# Mutating an antibody Fv against a Roadblock/LAMTOR2 domain

The target is a Roadblock/LAMTOR2 domain-containing protein from Archaea.

Target sequence: MIERGLQDIVALRGVASVLLVEEDGFVVYRTEPEDSDDTLTISKWLEMTRTVEAQATITLVMERGYVVLKPVARRTLMVSCERNVNLGAVRKVLDELDWAA

Starting Fv, numbered sequentially along each chain: VH: EVQLQESGPSLVKPSQTLSLTCSVTGDLVANANWSWIRKFPGNKLEYMGYINQYGTARYHPSLKSRISITRDTSKNQYYLQLNSVTTEDTATYYCASYKLDVWGAGTTVTVSS VL: DIVLTQSPATLSVTPGDSVSLSCRASQSVIFDLHWYQQKSHESPRLLIKYASIRDSGIPSRFSGSGSGTDFTLSINSVETEDFGMYFCQQTRSFPRTFGGGTKLEIK

Predicted complex (target, then binder):
Amino acid sequence: MIERGLQDIVALRGVASVLLVEEDGFVVYRTEPEDSDDTLTISKWLEMTRTVEAQATITLVMERGYVVLKPVARRTLMVSCERNVNLGAVRKVLDELDWAA
Amino acid sequence: EVQLQESGPSLVKPSQTLSLTCSVTGDLVANANWSWIRKFPGNKLEYMGYINQYGTARYHPSLKSRISITRDTSKNQYYLQLNSVTTEDTATYYCASYKLDVWGAGTTVTVSS
Amino acid sequence: DIVLTQSPATLSVTPGDSVSLSCRASQSVIFDLHWYQQKSHESPRLLIKYASIRDSGIPSRFSGSGSGTDFTLSINSVETEDFGMYFCQQTRSFPRTFGGGTKLEIK
Repeated sequence: MIERGLQDIVALRGVASVLLVEEDGFVVYRTEPEDSDDTLTISKWLEMTRTVEAQATITLVMERGYVVLKPVARRTLMVSCERNVNLGAVRKVLDELDWAA
Repeated sequence: EVQLQESGPSLVKPSQTLSLTCSVTGDLVANANWSWIRKFPGNKLEYMGYINQYGTARYHPSLKSRISITRDTSKNQYYLQLNSVTTEDTATYYCASYKLDVWGAGTTVTVSS
Repeated sequence: DIVLTQSPATLSVTPGDSVSLSCRASQSVIFDLHWYQQKSHESPRLLIKYASIRDSGIPSRFSGSGSGTDFTLSINSVETEDFGMYFCQQTRSFPRTFGGGTKLEIK
């Protein structure tokens, strides 16, 4: 269920990395680790999701890409995308999959 | 519609530097991550490294001391430089997208005196 | 480094046969395992990504299965165009690594 959703999202062209993190920042799943520590970045992204009510999906527009933060039950899915990604395709996969247990 | 094409010398002498260019059409080099892969005689494939959309590269640990991957966004190209080559660097070199769903045609480089 | 061991090294078949190619990882790659085809004088071609997802344009006779350390590429009813090399590759841990390949050849 959650594993299938992770497979479908990581497989999209232009998706560079995916993390699934718990409320406290514990990483349940991540794609190939970067060569730098991203603990502070994850904490910052989690804090951003807490400032938005109603379990909304947040899209961060970065200079050279996008980050999509999607609440999934008590976890947060963090999808880092290249600038050339089809965001519509990413959003469609995120919306079509049943992420709840 | 994204296409990659390698170019560079087919013959390099031992101890010299191997330099290859990947020309990209159908996408902007600045907007994605890009890979270099090589295939040795005997069908052994090695992932050499990638350059990310921020211009930062990551290298296979065994190559780290002598490899450089760079780019020129104004020419829409990215590059492989491999210093101090030996005959063991004889291979077909490929550029490819980060997820290896698009590959160049490959260029065979022989390292020989 | 994660070592991928492919078996068999060579598989001799007649067109129309169905085959399975094995890839085993030295440690769990979860589902971060991909399959490529390379024919003579061609570049590698991505077939299956993330264990079981066909890349765009790949015929439905190709399918992938498995998770963790044990993965299979299946080809139902091999066609003459399918002969060549098949490689698995993992992206779970850097450096990314490839298996040694399986040669699919005509009997």

Every structure and outcome here is a computed prediction, and none has been tested by experiment.

## 1. What does heavy Asn31→Tyr do?

It is predicted to be harmless, and the starting design remains the current lead. In CDR-H1, both residues rest against target Arg83 and share a backbone-to-backbone hydrogen bond with it, which probably explains the tolerance. Tyrosine also reaches target Arg64, without evident benefit.

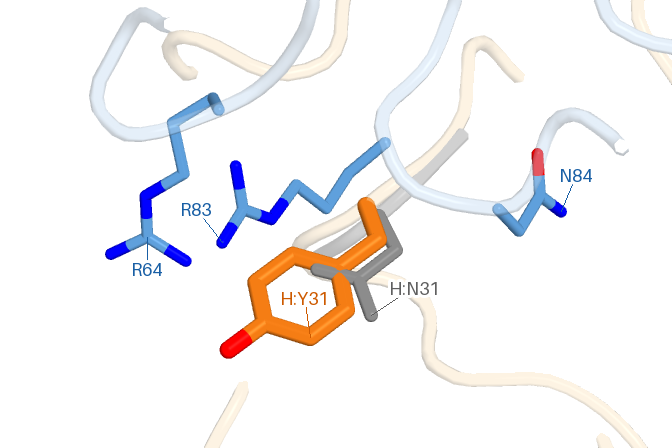
Heavy Asn31→Tyr, with the old side chain gray, the new one orange, and target Arg64, Arg83 and Asn84 blue. Each close-up shows one of several predicted models, with close polar atoms joined by dashes; the discussion ignores those that don't recur across predictions.

## 2. How do heavy Gln53→Asn and light Tyr50→Val fare together?

The predicted effect is positive, and both mutations enter the current lead. In CDR-H2, the shorter Asn53 keeps the hydrogen bond to the backbone of target Arg64 but no longer touches target Glu82. In CDR-L2, Val50 keeps its backbone bond to target Gln7, while its packing shifts along the target helix from Val10 and Ala11 to Gln7 and Val10.

Light Phe31 also gains contact with target Val10. The smaller valine may let the helix fit more snugly, but neither mutation can be credited alone.

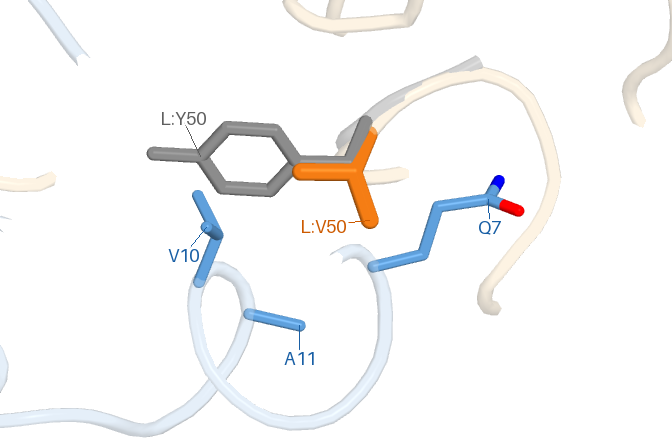
Light Tyr50→Val beside target Gln7, Val10 and Ala11.

## 3. What happens with heavy Lys99→Phe and light Thr91→His?

The pair is predicted to be harmful and is dropped. Lys99, in CDR-H3, donates hydrogen bonds to the backbone of target Val10, Leu12 and Val15. Phenylalanine has no side-chain donor and instead lies against target Gly14, Val15 and Ala16, while heavy Tyr98 loses its contact with Ala16.

In CDR-L3, His91 hydrogen-bonds to target Glu32, which threonine only grazed, and heavy Arg58 gains a salt bridge to the same glutamate. Losing the lysine's bonds plausibly outweighs these gains, though this step cannot separate the mutations.

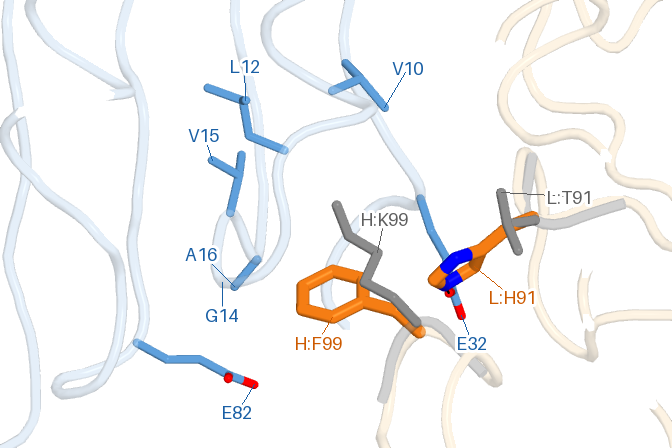
Heavy Lys99→Phe and light Thr91→His, with target residues including Val10, Leu12, Val15 and Glu32.

## 4. What is the effect of light Asp32→Glu?

The prediction hardly changes, so the current lead keeps aspartate. Either carboxylate in CDR-L1 hydrogen-bonds to Tyr29 on a target strand, suggesting room for both lengths.

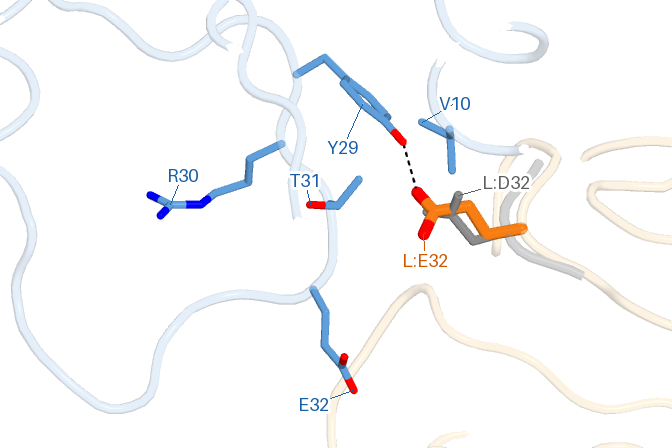
Light Asp32→Glu near target Val10, Tyr29, Arg30, Thr31 and Glu32.

## 5. How does heavy Tyr54→Val fare?

This mutation is predicted to be harmless but is not adopted. The CDR-H2 tyrosine leans on target Arg64, and valine keeps that contact while also touching target Glu63. An aromatic ring seems unnecessary beside this loop.

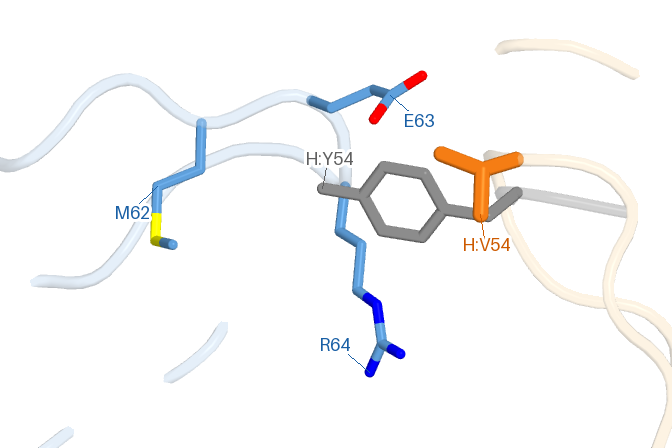
Heavy Tyr54→Val beside target Met62, Glu63 and Arg64.

## 6. What does light Phe31→Tyr do?

Its predicted effect is negative, so phenylalanine stays. This CDR-L1 ring nestles against Glu3, Leu6, Gln7 and Val10 of the target helix and Tyr29 of a target strand. Tyrosine retains only the Gln7 contact. Its hydroxyl is probably hard to accommodate in this close, partly hydrophobic site.

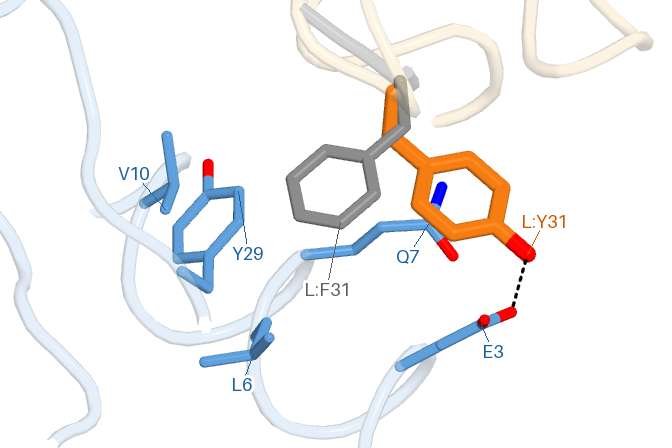
Light Phe31→Tyr with target Glu3, Leu6, Gln7, Val10 and Tyr29.

## 7. What comes of heavy Arg58→Ile with light Phe31→Ser?

They are predicted to be very harmful, and neither is kept. In the current lead, heavy Arg58 in CDR-H2 bonds to the backbone of target Pro33 and forms a salt bridge with target Asp35, while light Phe31 spans helix and strand. Isoleucine cannot make those polar bonds, and serine lacks the ring's surface. The mutant cannot be placed reliably on the target, however, so its contacts are unknown, as is each mutation's share of the damage.

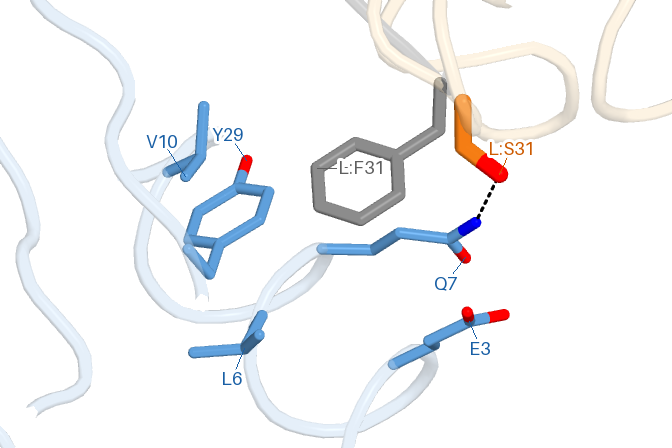
Light Phe31→Ser with target Glu3, Leu6, Gln7, Val10 and Tyr29.

## 8. What happens with light Thr91→Ser?

The predicted effect is neutral, and threonine remains. Both residues merely brush target Glu32, so the methyl group appears to contribute little.

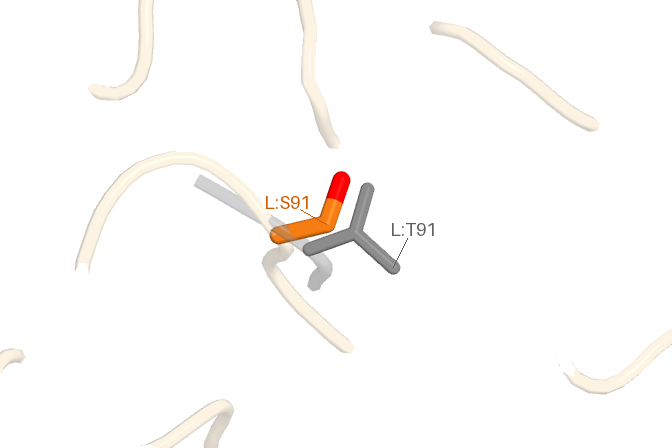
Light Thr91→Ser, with no target residue near enough to draw.

## 9. How do heavy Asn53→Phe and light Thr91→Ser fare together?

The combination is predicted to be harmful and is set aside. Heavy Phe53 still touches target Arg64 but lacks asparagine's hydrogen bond to its backbone. Heavy Asn33 trades its bond to target Glu82 for one to Glu34, and heavy Tyr98 leaves target Ala16. Light Ser91 still only grazes target Glu32 and was harmless alone, so the bulky phenylalanine is the likelier cause.

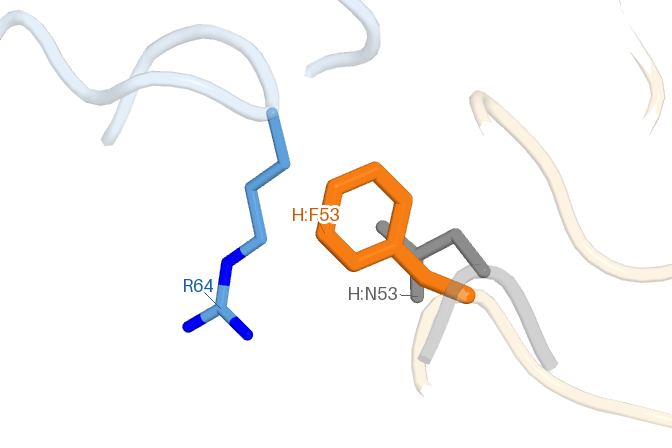
Heavy Asn53→Phe near target Arg64, with the old binder superimposed on the new pose.

## 10. What do heavy Tyr54→Phe and heavy Tyr98→Asp do?

Their predicted effect is negative, leaving the current lead unchanged. Heavy Phe54 preserves the contact with target Arg64. In CDR-H3, Asp98 gives up tyrosine's packing against target Ala16 and brings a negative charge near target Glu82. Heavy Lys99 also loses its bond to the backbone of target Leu12. Since heavy position 54 tolerated valine, repulsion and lost packing at 98 seem the better explanation, although neither mutation is tested alone.

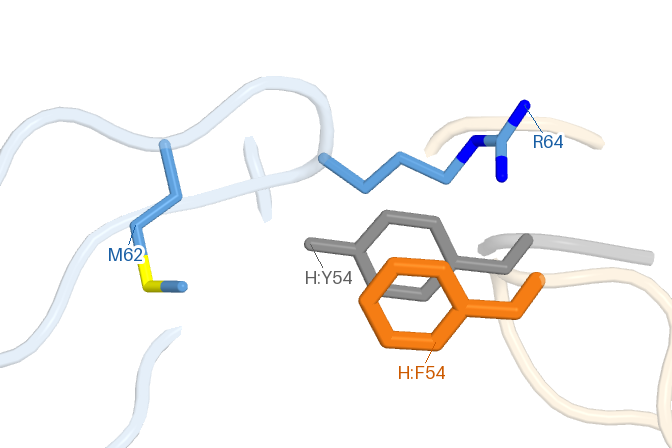
Heavy Tyr54→Phe beside target Met62 and Arg64.

## 11. What comes of light Thr91→Ser with light Phe94→Ser?

This pair is predicted to be harmful and is discarded. Phe94 in CDR-L3 lies against target Glu32, whereas serine just skims target Pro33, and heavy Arg58 loses its bond to that proline's backbone. Light position 91 shifts its faint contact from target Glu32 to Thr31. Given step 8, the missing ring is probably responsible.

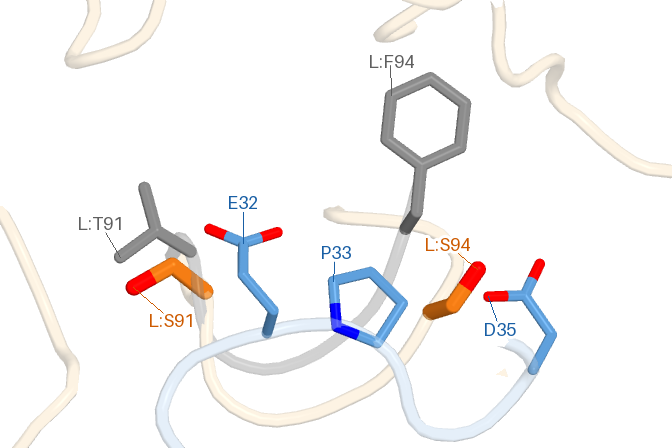
Light Phe94→Ser and Thr91→Ser with target Glu32, Pro33 and Asp35.

## 12. What is the effect of light Val50→His?

The predicted effect is negative, and valine is retained. Histidine keeps the backbone bond to target Gln7, adds a hydrogen bond to the backbone of target Val10, and packs against Val10 and Ala11 rather than Gln7 and Val10. Meanwhile, light Phe31 loses target Val10 and light Phe94 loses target Glu32. The larger side chain may gain its bond at the expense of packing elsewhere.

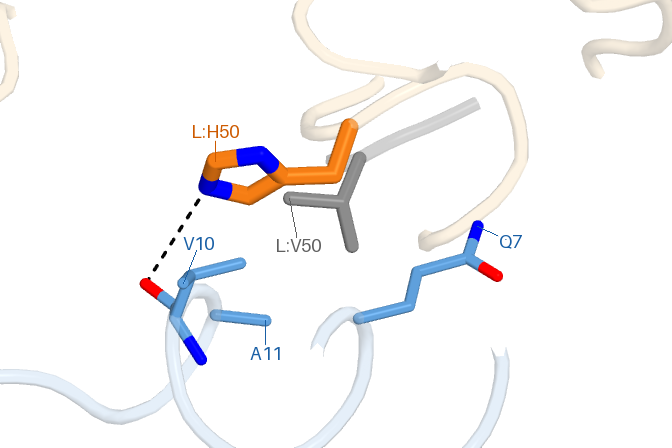
Light Val50→His beside target Gln7, Val10 and Ala11.

## 13. What happens with heavy Asn33→His and light Asp32→Glu?

Together they are predicted to be helpful, and both join the current lead. In CDR-H1, His33 preserves the backbone bond to target Glu82 and adds a side-chain hydrogen bond and packing there. Light Glu32 bonds to target Tyr29 as aspartate did, while light Ile53 loses touch with target Gln7. Because the glutamate alone was neutral in step 4, histidine probably drives the gain, though the two may cooperate.

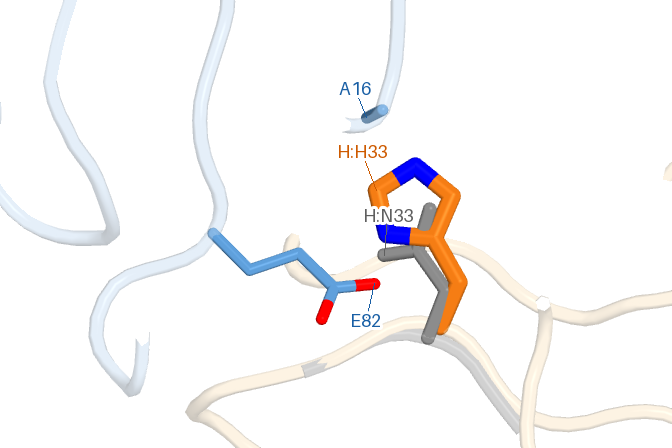
Heavy Asn33→His near target Ala16 and Glu82.

## 14. How does heavy Lys99→Thr fare?

It is predicted to be harmful, so lysine stays. In the current lead, lysine bonds to the backbone of target Val10 and Val15, whereas threonine scarcely reaches Val15. A new bond from heavy Tyr98 to target Glu32 does not compensate. With step 3, this suggests that the site needs a long side chain that can donate hydrogen bonds to backbone carbonyls.

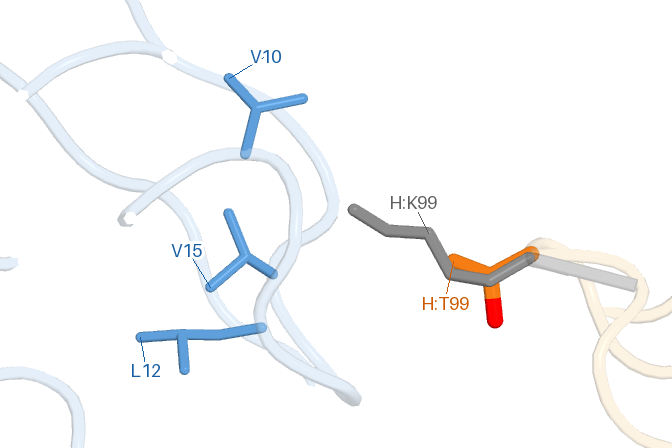
Heavy Lys99→Thr with target Val10, Leu12 and Val15.

## 15. What does heavy Asn52→Tyr do?

The mutation is predicted to be helpful and enters the current lead. This CDR-H2 asparagine has no consistent target contact, and tyrosine only grazes target Glu34, so direct contacts do not explain the gain.

Elsewhere, heavy Asn31 gains a backbone bond with target Asn84, heavy Tyr50 bonds to target Glu32, and light Glu32 meets target Thr31. Heavy His33 loses its side-chain bond to target Glu82, and heavy Asp27 and Asn53 stop packing against target Asn84 and Arg64, respectively. The ring may act indirectly, by reseating nearby loops.

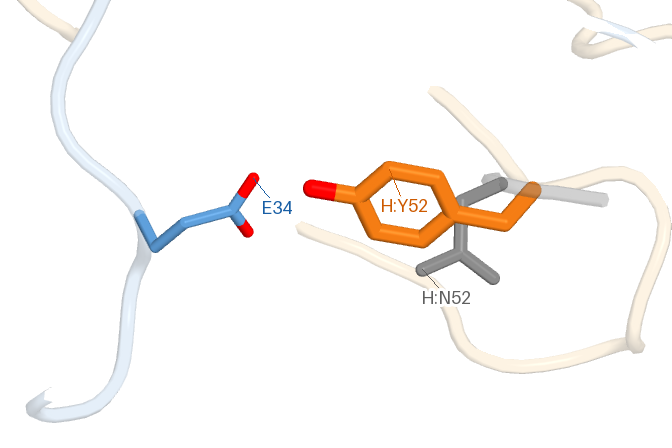
Heavy Asn52→Tyr near target Glu34.

## What does this target want from a binder?

The best design comes from step 15 and is predicted to be far better than the start, with a confidently modelled interface. It carries heavy Asn33→His, Asn52→Tyr and Gln53→Asn, plus light Asp32→Glu and Tyr50→Val.

Final sequence: VH: EVQLQESGPSLVKPSQTLSLTCSVTGDLVANAHWSWIRKFPGNKLEYMGYIYNYGTARYHPSLKSRISITRDTSKNQYYLQLNSVTTEDTATYYCASYKLDVWGAGTTVTVSS VL: DIVLTQSPATLSVTPGDSVSLSCRASQSVIFELHWYQQKSHESPRLLIKVASIRDSGIPSRFSGSGSGTDFTLSINSVETEDFGMYFCQQTRSFPRTFGGGTKLEIK

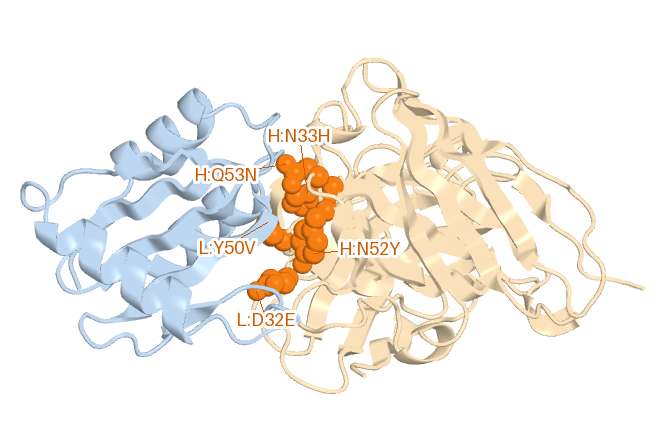
The final complex, with the target pale blue, the binder pale orange and the side chains changed from the start as orange spheres.

Around the target helix, the predictions favor phenylalanine at light 31, a compact valine at light 50, and lysine at heavy 99 to reach the backbone where the helix gives way to a loop. Near target Ala16, Arg64 and Glu82, they favor heavy Tyr98 and His33, with a small polar residue such as asparagine at heavy 53.

Along the target loop from Glu32 to Asp35, the favored design offers the rings of light Phe94 and heavy Tyr52 and the positive charges of heavy Arg58 and light Arg96, though neither arginine is tested alone. Heavy 31 and 54 tolerate some change, and light 91 accepts serine.

The predictions disfavor a hydroxyl on light Phe31, histidine at light 50 and replacing heavy Lys99. Less certainly, since the evidence comes from paired mutations, they also disfavor a bulky ring at heavy 53, an acid at heavy 98 and removing the ring at light 94.